Engineer: The target is a BioF2-like acetyltransferase domain-containing protein from Comamonadaceae, possibly just one domain of it, and the binder is a 91-residue minibinder.

Target: MQRLIPASERDDWRAALAPLGALDPSYLPEYHLAYALRVAHSRPLLWHFSSDGQHFLYPFLLTPVLLGTVATPYFDITSVYGYTGPIATTADSRFLAAAWAAFDGYAAQQRIIAEFVRFSPFNRNQGFAHPQASVLANRTLAASQLPASDPPASHQALLQSLGAKTRNMLRKAERAGLVARELPLPQYLPQFRALYDATMERHQAPPFFRYDDAYWQQLLALGAQGLRLFGTFGRCTGGRMTAAAMAIVHGASGLYHLGASGDEGAGPGAGNLSLFAMSCALMDSGVGFLNLTGGRTAAPDDPLLLFKRSNANGTAVFHIGQRIVDPPAYNAVARQWQQLRGAPPEAGKVVFWRF

Starting design: MSSYERYRKIFKKFVKMAKRVLKDPSLVDELREFLSSLSPEERIILRFQIYWYYGGEEGAQALDQSPPKIAPSPDTLIDIFQRLYERYKER

Modelled complex:
Amino acid sequence: MQRLIPASERDDWRAALAPLGALDPSYLPEYHLAYALRVAHSRPLLWHFSSDGQHFLYPFLLTPVLLGTVATPYFDITSVYGYTGPIATTADSRFLAAAWAAFDGYAAQQRIIAEFVRFSPFNRNQGFAHPQASVLANRTLAASQLPASDPPASHQALLQSLGAKTRNMLRKAERAGLVARELPLPQYLPQFRALYDATMERHQAPPFFRYDDAYWQQLLALGAQGLRLFGTFGRCTGGRMTAAAMAIVHGASGLYHLGASGDEGAGPGAGNLSLFAMSCALMDSGVGFLNLTGGRTAAPDDPLLLFKRSNANGTAVFHIGQRIVDPPAYNAVARQWQQLRGAPPEAGKVVFWRF
Amino acid sequence: MSSYERYRKIFKKFVKMAKRVLKDPSLVDELREFLSSLSPEERIILRFQIYWYYGGEEGAQALDQSPPKIAPSPDTLIDIFQRLYERYKER
Repeated sequence: MQRLIPASERDDWRAALAPLGALDPSYLPEYHLAYALRVAHSRPLLWHFSSDGQHFLYPFLLTPVLLGTVATPYFDITSVYGYTGPIATTADSRFLAAAWAAFDGYAAQQRIIAEFVRFSPFNRNQGFAHPQASVLANRTLAASQLPASDPPASHQALLQSLGAKTRNMLRKAERAGLVARELPLPQYLPQFRALYDATMERHQAPPFFRYDDAYWQQLLALGAQGLRLFGTFGRCTGGRMTAAAMAIVHGASGLYHLGASGDEGAGPGAGNLSLFAMSCALMDSGVGFLNLTGGRTAAPDDPLLLFKRSNANGTAVFHIGQRIVDPPAYNAVARQWQQLRGAPPEAGKVVFWRF
Repeated sequence: MSSYERYRKIFKKFVKMAKRVLKDPSLVDELREFLSSLSPEERIILRFQIYWYYGGEEGAQALDQSPPKIAPSPDTLIDIFQRLYERYKER
């Protein structure tokens, strides 16, 4: 049996996820709905294949191929800006071959010509890629292995797993009177948004990291267990939120989604304190893996990556996958692009028409 | 000087020179020479920075689709900047 489930059918989508057990939060339909708002003309879909009690899942954004203003009859599929991709209940090669053969039949009917996948460092699902996909290690992410909850001992163990500089920053924050705590949503969303927008303005962040009301309302659909906010406060900040960390959570898997910090007057270690409070709270709710994500560049000394790594006890590898699904159609699009642009597509970039 | 500080200096110099080439195309050979003096790793990082700052709504996804170990040529870097900067200015 095979079917295509839109993310708007949240109950059907979640039911299809259940046989897989522990999944990256990026697999959730609510996250796909929120992220699809960021990609023009996209449709968030889950392809589900099942046979003999085994299940294969592949979530993606289905998007028309456009060359500037020129329409084509073709589509591409890409992952949400997160960590998903094809995954199955078994690694049996006969089952996976059957699943991919069925998917390729669907892809041909839908006129899909190219695919791009962002794999999960939690699920490590890059081994489920289509046999013709090119799978590459892209970059290193900051990540924590969180101990089983047993406070206060588990919180001390987590603290001791961090570097000495981070432990010093946490002590400085506490001596300065800073306190970090979990904050209810949606009640604290306006305060978080104000701090986040100021942070993005200060860093001159690209438009992709500027979110509108529609995105925030859709993200809140994750619910109190799925979207969690932590903020740092203190007397030295005039009672205002001076740092914050937001996580997306699904079962044993946590994702550090967004962070924010004040400028002068934020207090020493305010950001570290928000992330430590977040890590402890997630650990206490059963999260064993926390993805802190990567830096702005691939450079090993990227300041954002260094900050994330200083607040983590480990790392993980982010993998991508790329496939030309329909080579004749893809090559026709590439020739049309070259004719329109006067230059060939960038080498190695599969979904080149978007740039 | 850290690798990050060096990459930032390269990016600032690149953008300054590339904007001048848009106004006066006869300056393109100077820009090519500068880009040719960079290591393959420096060109990979420069591509990342161009997509990050000028890539608009799709910029972050464009970054992840770029091959992490294949350095762009100087002409590829110039082309990427010119396309993205034209769209950036329209905002």

How does the binder sit?

Analyst: The structures are models, and every effect on binding comes from a calculation rather than an experiment. Binder helix 1 rests against the target's loop around A299 and D301. In helix 3, binder R47 and Y51 bond to target E346, while W52 lies against target P206, F209 and R296.

Helix 4 sets A60 against target Y81 and F208, and forms salt bridges from D64 to target R118 and R139 and from E58 to target R354. Helices 4 and 5 both meet the target's terminal F355.

Engineer: What does S2I do to this first parent?

Analyst: It leaves predicted binding about the same, so the parent stays. Binder position 2 only grazes target D301 as either serine or isoleucine, and the added hydrophobic bulk finds nothing to cover.

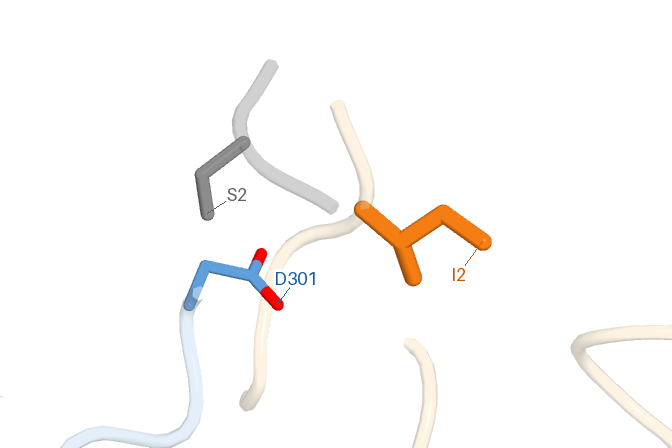
S2I beside target D301, with the old side chain in gray, the new one in orange and target residues in blue. The close-ups each come from a single predicted structure, whose polar contacts are dashed; some don't hold up in repeat predictions, and the text doesn't count them.

Engineer: And Q65D, in helix 4?

Analyst: The calculation has no real preference, and the mutation is set aside. Binder Q65 lies against target F116 and F355. The shorter aspartate keeps F116 and gives up F355, but hydrogen-bonds to target Q322 and the V350 backbone, plausibly an even trade.

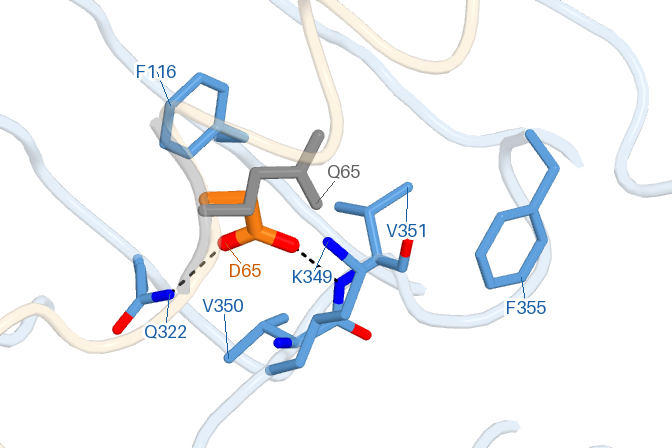
Q65D with target F116, Q322, V350 and F355.

Engineer: What about Y53R with E58G?

Analyst: The pair is predicted to strengthen binding and becomes the parent. Binder Y53 hardly reaches target Q204, whereas the long, flexible arginine rests against it and forms a hydrogen bond. Neighboring binder W52 gains hydrogen bonds to the backbone of target H203 and Q204.

Glycine at 58 gives up the salt bridge to target R354, so that bridge appears dispensable. The design does not separate the two mutations' contributions.

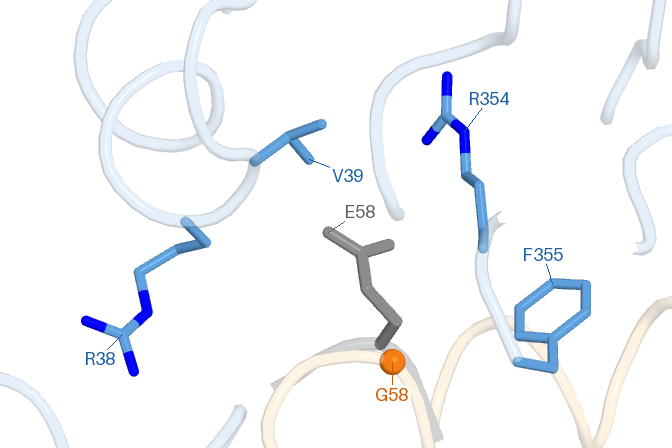
E58G near target R354 and F355.

Engineer: How does F48L with R53E compare?

Analyst: It is strongly disfavored by the calculation and is dropped. Binder F48 covers target T297 and A298, but leucine holds only A298. Glutamate at 53 loses the hydrogen bond to target Q204, and binder W52 loses its new backbone bonds. Helix 3 seems to loosen at both places, though either mutation could dominate.

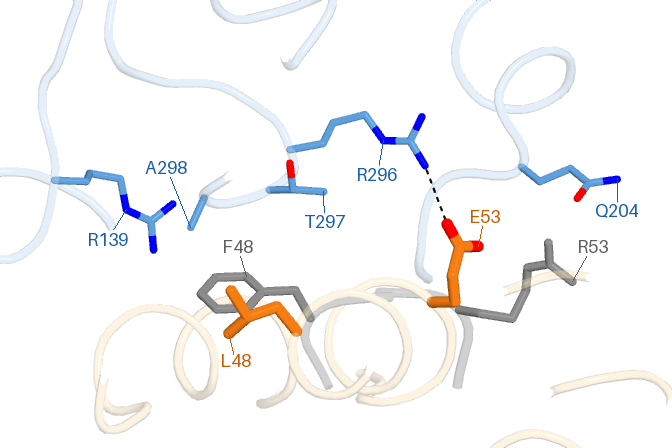
F48L and R53E with target Q204, T297 and A298.

Engineer: Suppose we make Y51N and S66E.

Analyst: Together they are predicted to weaken binding, so the parent stands. Binder Y51 hydrogen-bonds to target E346 and leans on K349 and F355, all lost with the short asparagine. Binder S66 hydrogen-bonds to target K349, but glutamate only skims that lysine. Opposite charges do not guarantee a salt bridge when the geometry is unsuitable.

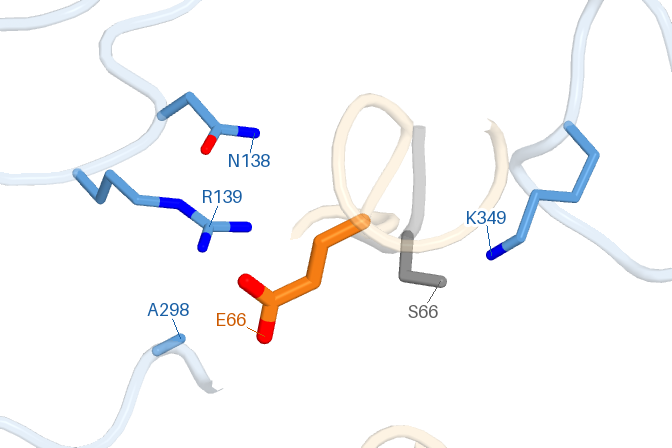
S66E near target N138 and K349.

Engineer: And A62D together with Q65D?

Analyst: That design is disfavored by the calculation and is not kept. Binder D62 retains alanine's contact with target F355 and adds a salt bridge to K349, while D65 hydrogen-bonds to target Q322. However, binder F48, Y51 and W52 each lose contact with part of the target.

Q65D alone is neutral in the earlier parent, which casts suspicion on D62 or the combination. Placing carboxylates near aromatic rings and near binder D64 may cost more than the bridge returns.

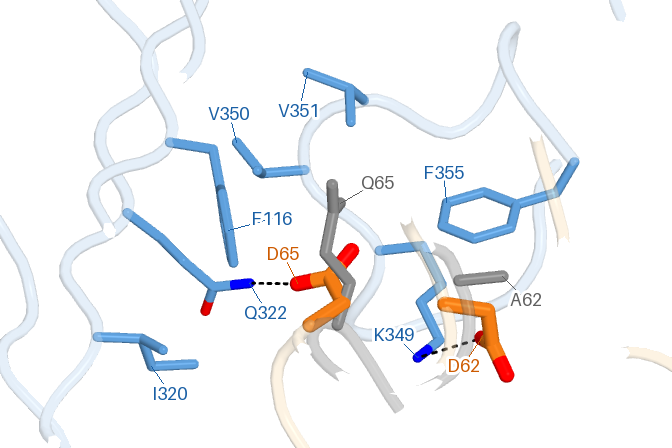
A62D and Q65D with target F116, Q322, K349 and F355.

Engineer: What happens with Q49F and A60P?

Analyst: They are predicted to improve binding, and both carry forward. Binder Q49 has no consistent partner, while phenylalanine lies against target T297. Proline at 60 keeps alanine's contacts with target Y81, F208 and F209 and adds P206. Its compact, nonpolar ring plausibly suits that aromatic patch, though the credit cannot be divided.

Binder W52 loses its backbone hydrogen bonds here too, so a favored design does not require them.

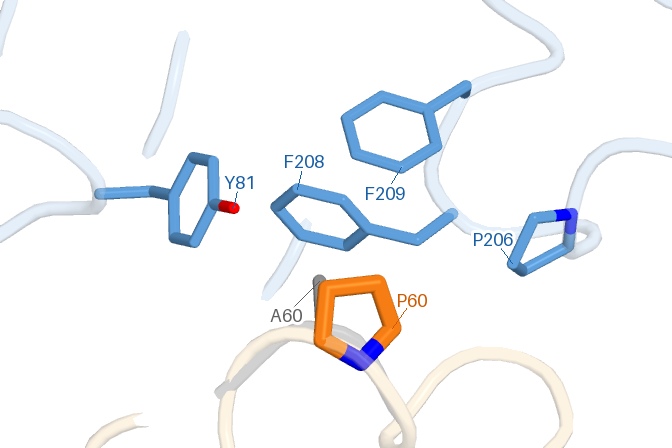
A60P against target Y81, P206, F208 and F209.

Engineer: What does D64S do?

Analyst: Predicted binding hardly moves, and the parent keeps aspartate. Serine gives up the salt bridges to target R118 and R139, but hydrogen-bonds to R118 and preserves the backbone bond to N138 and the contact with F318. A small polar side chain seems sufficient, perhaps because it is easier to strip of water than a charged one.

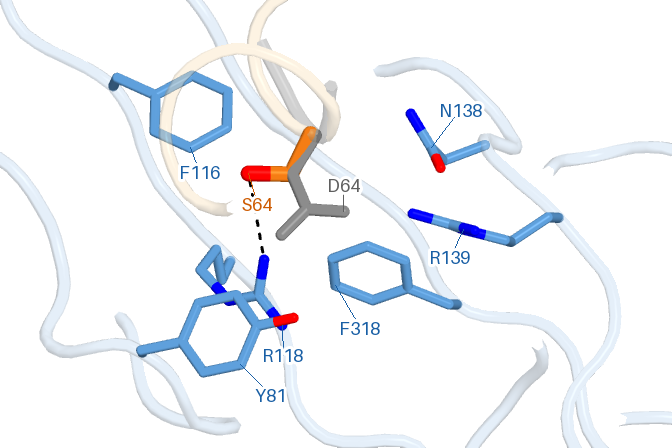
D64S with target R118, N138, R139 and F318.

Engineer: How about S3D with A62L?

Analyst: This pair is predicted to impair binding severely and is discarded. Binder D3 keeps serine's backbone bond to target D301 but puts two negative charges close together. Leucine at 62 extends beyond target F355 to T78, F116, V351 and R354, yet loses alanine's backbone bond to K349, and binder P60 slips off target P206.

Charge repulsion, crowding of helix 4 or both could be responsible. Touching more of the target need not mean fitting it better.

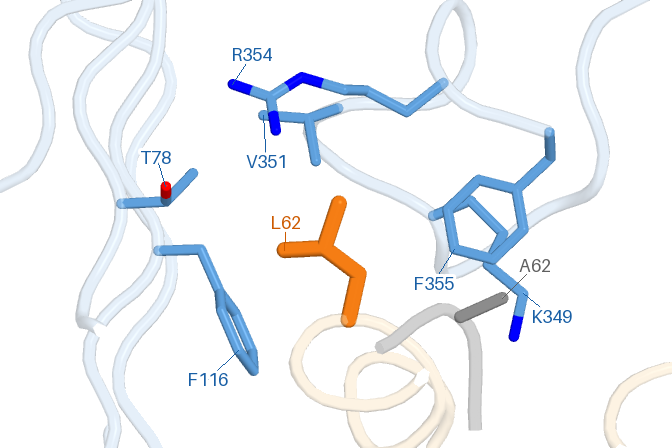
A62L among target T78, F116, K349, V351, R354 and F355.

Engineer: And F48E, in helix 3?

Analyst: It is favored by the calculation and joins the parent. Binder F48 simply rests on target T297 and A298. Glutamate keeps the T297 contact, hydrogen-bonds to the A298 backbone and forms a salt bridge with target R139. Binder F49 also gains contact with target R296.

This mutation comes alone, so the gain belongs to it. The likely reason is that the site offers polar partners that neither phenylalanine nor leucine can satisfy.

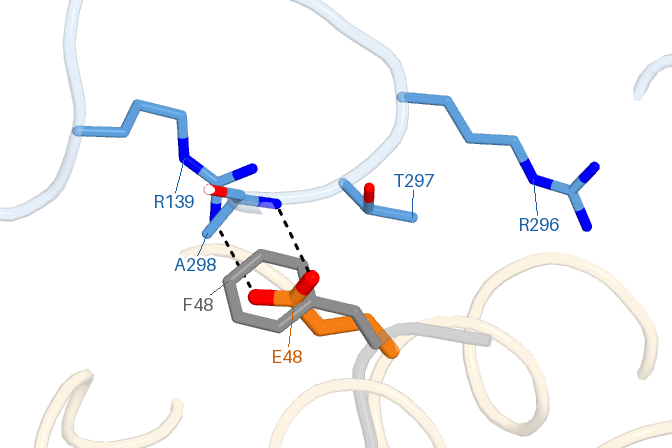
F48E with target R139, R296, T297 and A298.

Engineer: What do Y4F and I45L give?

Analyst: They are predicted to weaken binding sharply, and neither is retained. Binder F4 preserves tyrosine's contacts with target D301, D302 and P303. But where binder I45 fits against target T297, A298 and A299, leucine scarcely touches them. Binder Y7 also comes away from target A299, and F49 from R296.

That points to the shape of isoleucine, which branches closer to the backbone, although a role for the missing tyrosine hydroxyl cannot be excluded.

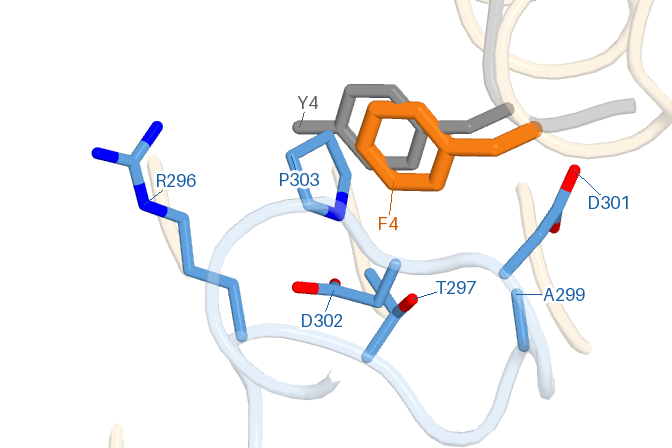
Y4F near target D301, D302 and P303.

Engineer: What about R53H with P68L?

Analyst: The calculation rates this about level with the parent, which stays. By now binder R53 only brushes target Q204, so little is lost when histidine makes no lasting contact. Leucine at 68 keeps proline's contact with target N138 and exchanges L136 for R139 and A298, while binder D64 loses its backbone bond to N138.

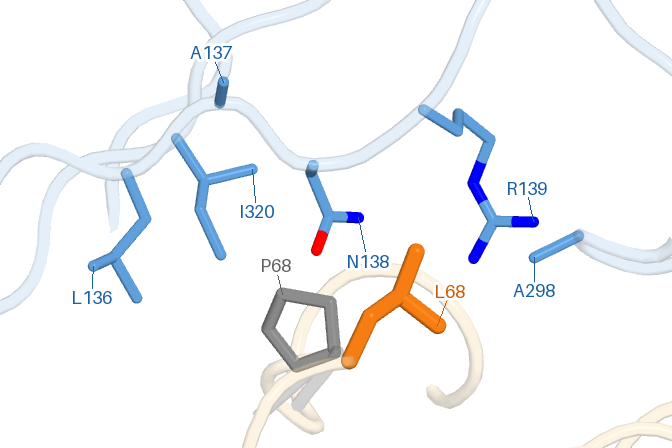
P68L with target L136, N138, R139 and A298.

Engineer: And P68L by itself?

Analyst: Again there is no appreciable change in predicted binding, and proline remains. Leucine reaches target N138 and A298, and binder P67 and K69 take over the contact with target L136. Binder D64 again loses its backbone bond, so the loop seems to rearrange without a net gain.

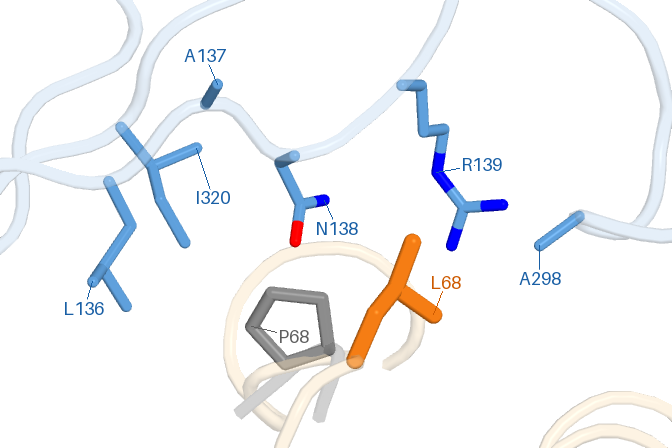
P68L alone, near target L136, N138 and A298.

Engineer: How do S2P and I70V fare?

Analyst: They are essentially neutral for predicted binding and are not adopted. Proline at 2, like serine, merely grazes target D301. Valine at 70 loses isoleucine's faint contact with target A347 and G348. Both binder positions lie at the margin of the interface.

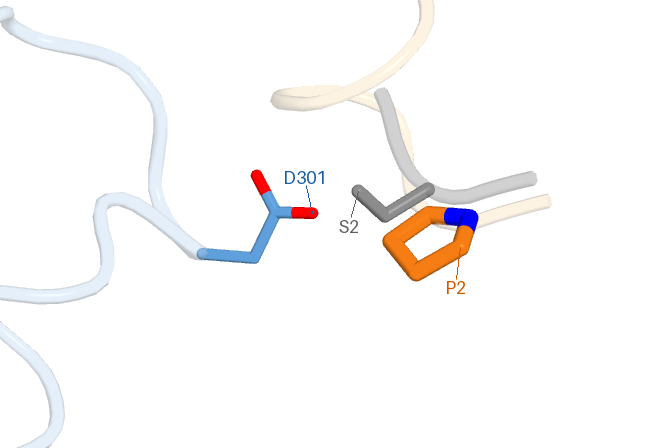
S2P beside target D301.

Engineer: What about P68Q with I80V?

Analyst: The combination is predicted to impair binding, so the parent holds. Glutamine at 68 trades target L136 for A298 and keeps N138, much as leucine does. Binder position 80 is barely in reach of target E346 with either side chain. The contacts do not explain the loss or show which mutation causes it.

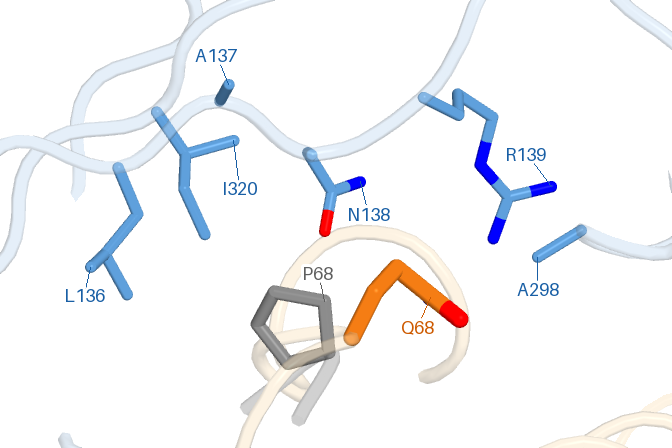
P68Q near target L136, N138 and A298.

Engineer: And F11Y, in helix 1?

Analyst: Predicted binding is about unchanged, and phenylalanine stays. Neither ring makes sustained contact with the target, so the added hydroxyl has no evident partner there.

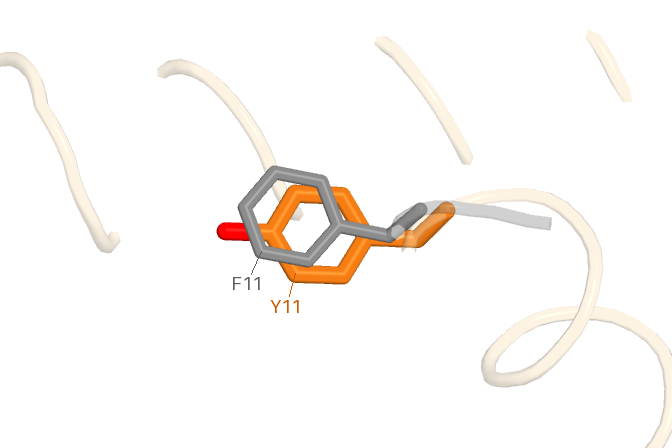
F11Y, with no target residue close enough to be drawn.

Engineer: Which design is best overall?

Analyst: The one carrying F48E, Q49F, Y53R, E58G and A60P. It is strongly favored over the start by the calculation, and its interface is modelled with confidence.

Final design: MSSYERYRKIFKKFVKMAKRVLKDPSLVDELREFLSSLSPEERIILREFIYWRYGGEGGPQALDQSPPKIAPSPDTLIDIFQRLYERYKER

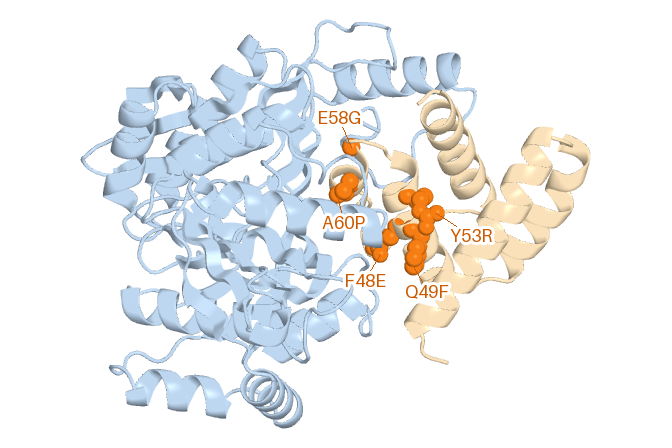
The final complex, with the target in pale blue, the binder in pale orange and side chains that differ from the start as orange spheres.

Engineer: So what does this target want from a binder?

Analyst: The predictions favor a close fit to the target's R296 to A299 loop, with binder isoleucine at 45, an aromatic ring at 49 and, most clearly, glutamate at 48 reaching target R139. They favor covering the target's aromatic patch around Y81, F208 and F209 with binder W52 and a compact P60. The best design also keeps binder R47, Y51 and S66 bonded to target E346 or K349, and a small A62 beside F355.

Binder position 64 accepts aspartate or serine, 2 and 11 tolerate the changes tried, and neither the salt bridge from 58 nor arginine at 53 appears essential.

The predictions argue against leucine at binder 45, bulk or negative charge at 62, an acid facing target D301, and giving up the hydrogen bonds from 51 and 66. Each of those warnings comes from paired mutations, so the blame on any single position remains an inference.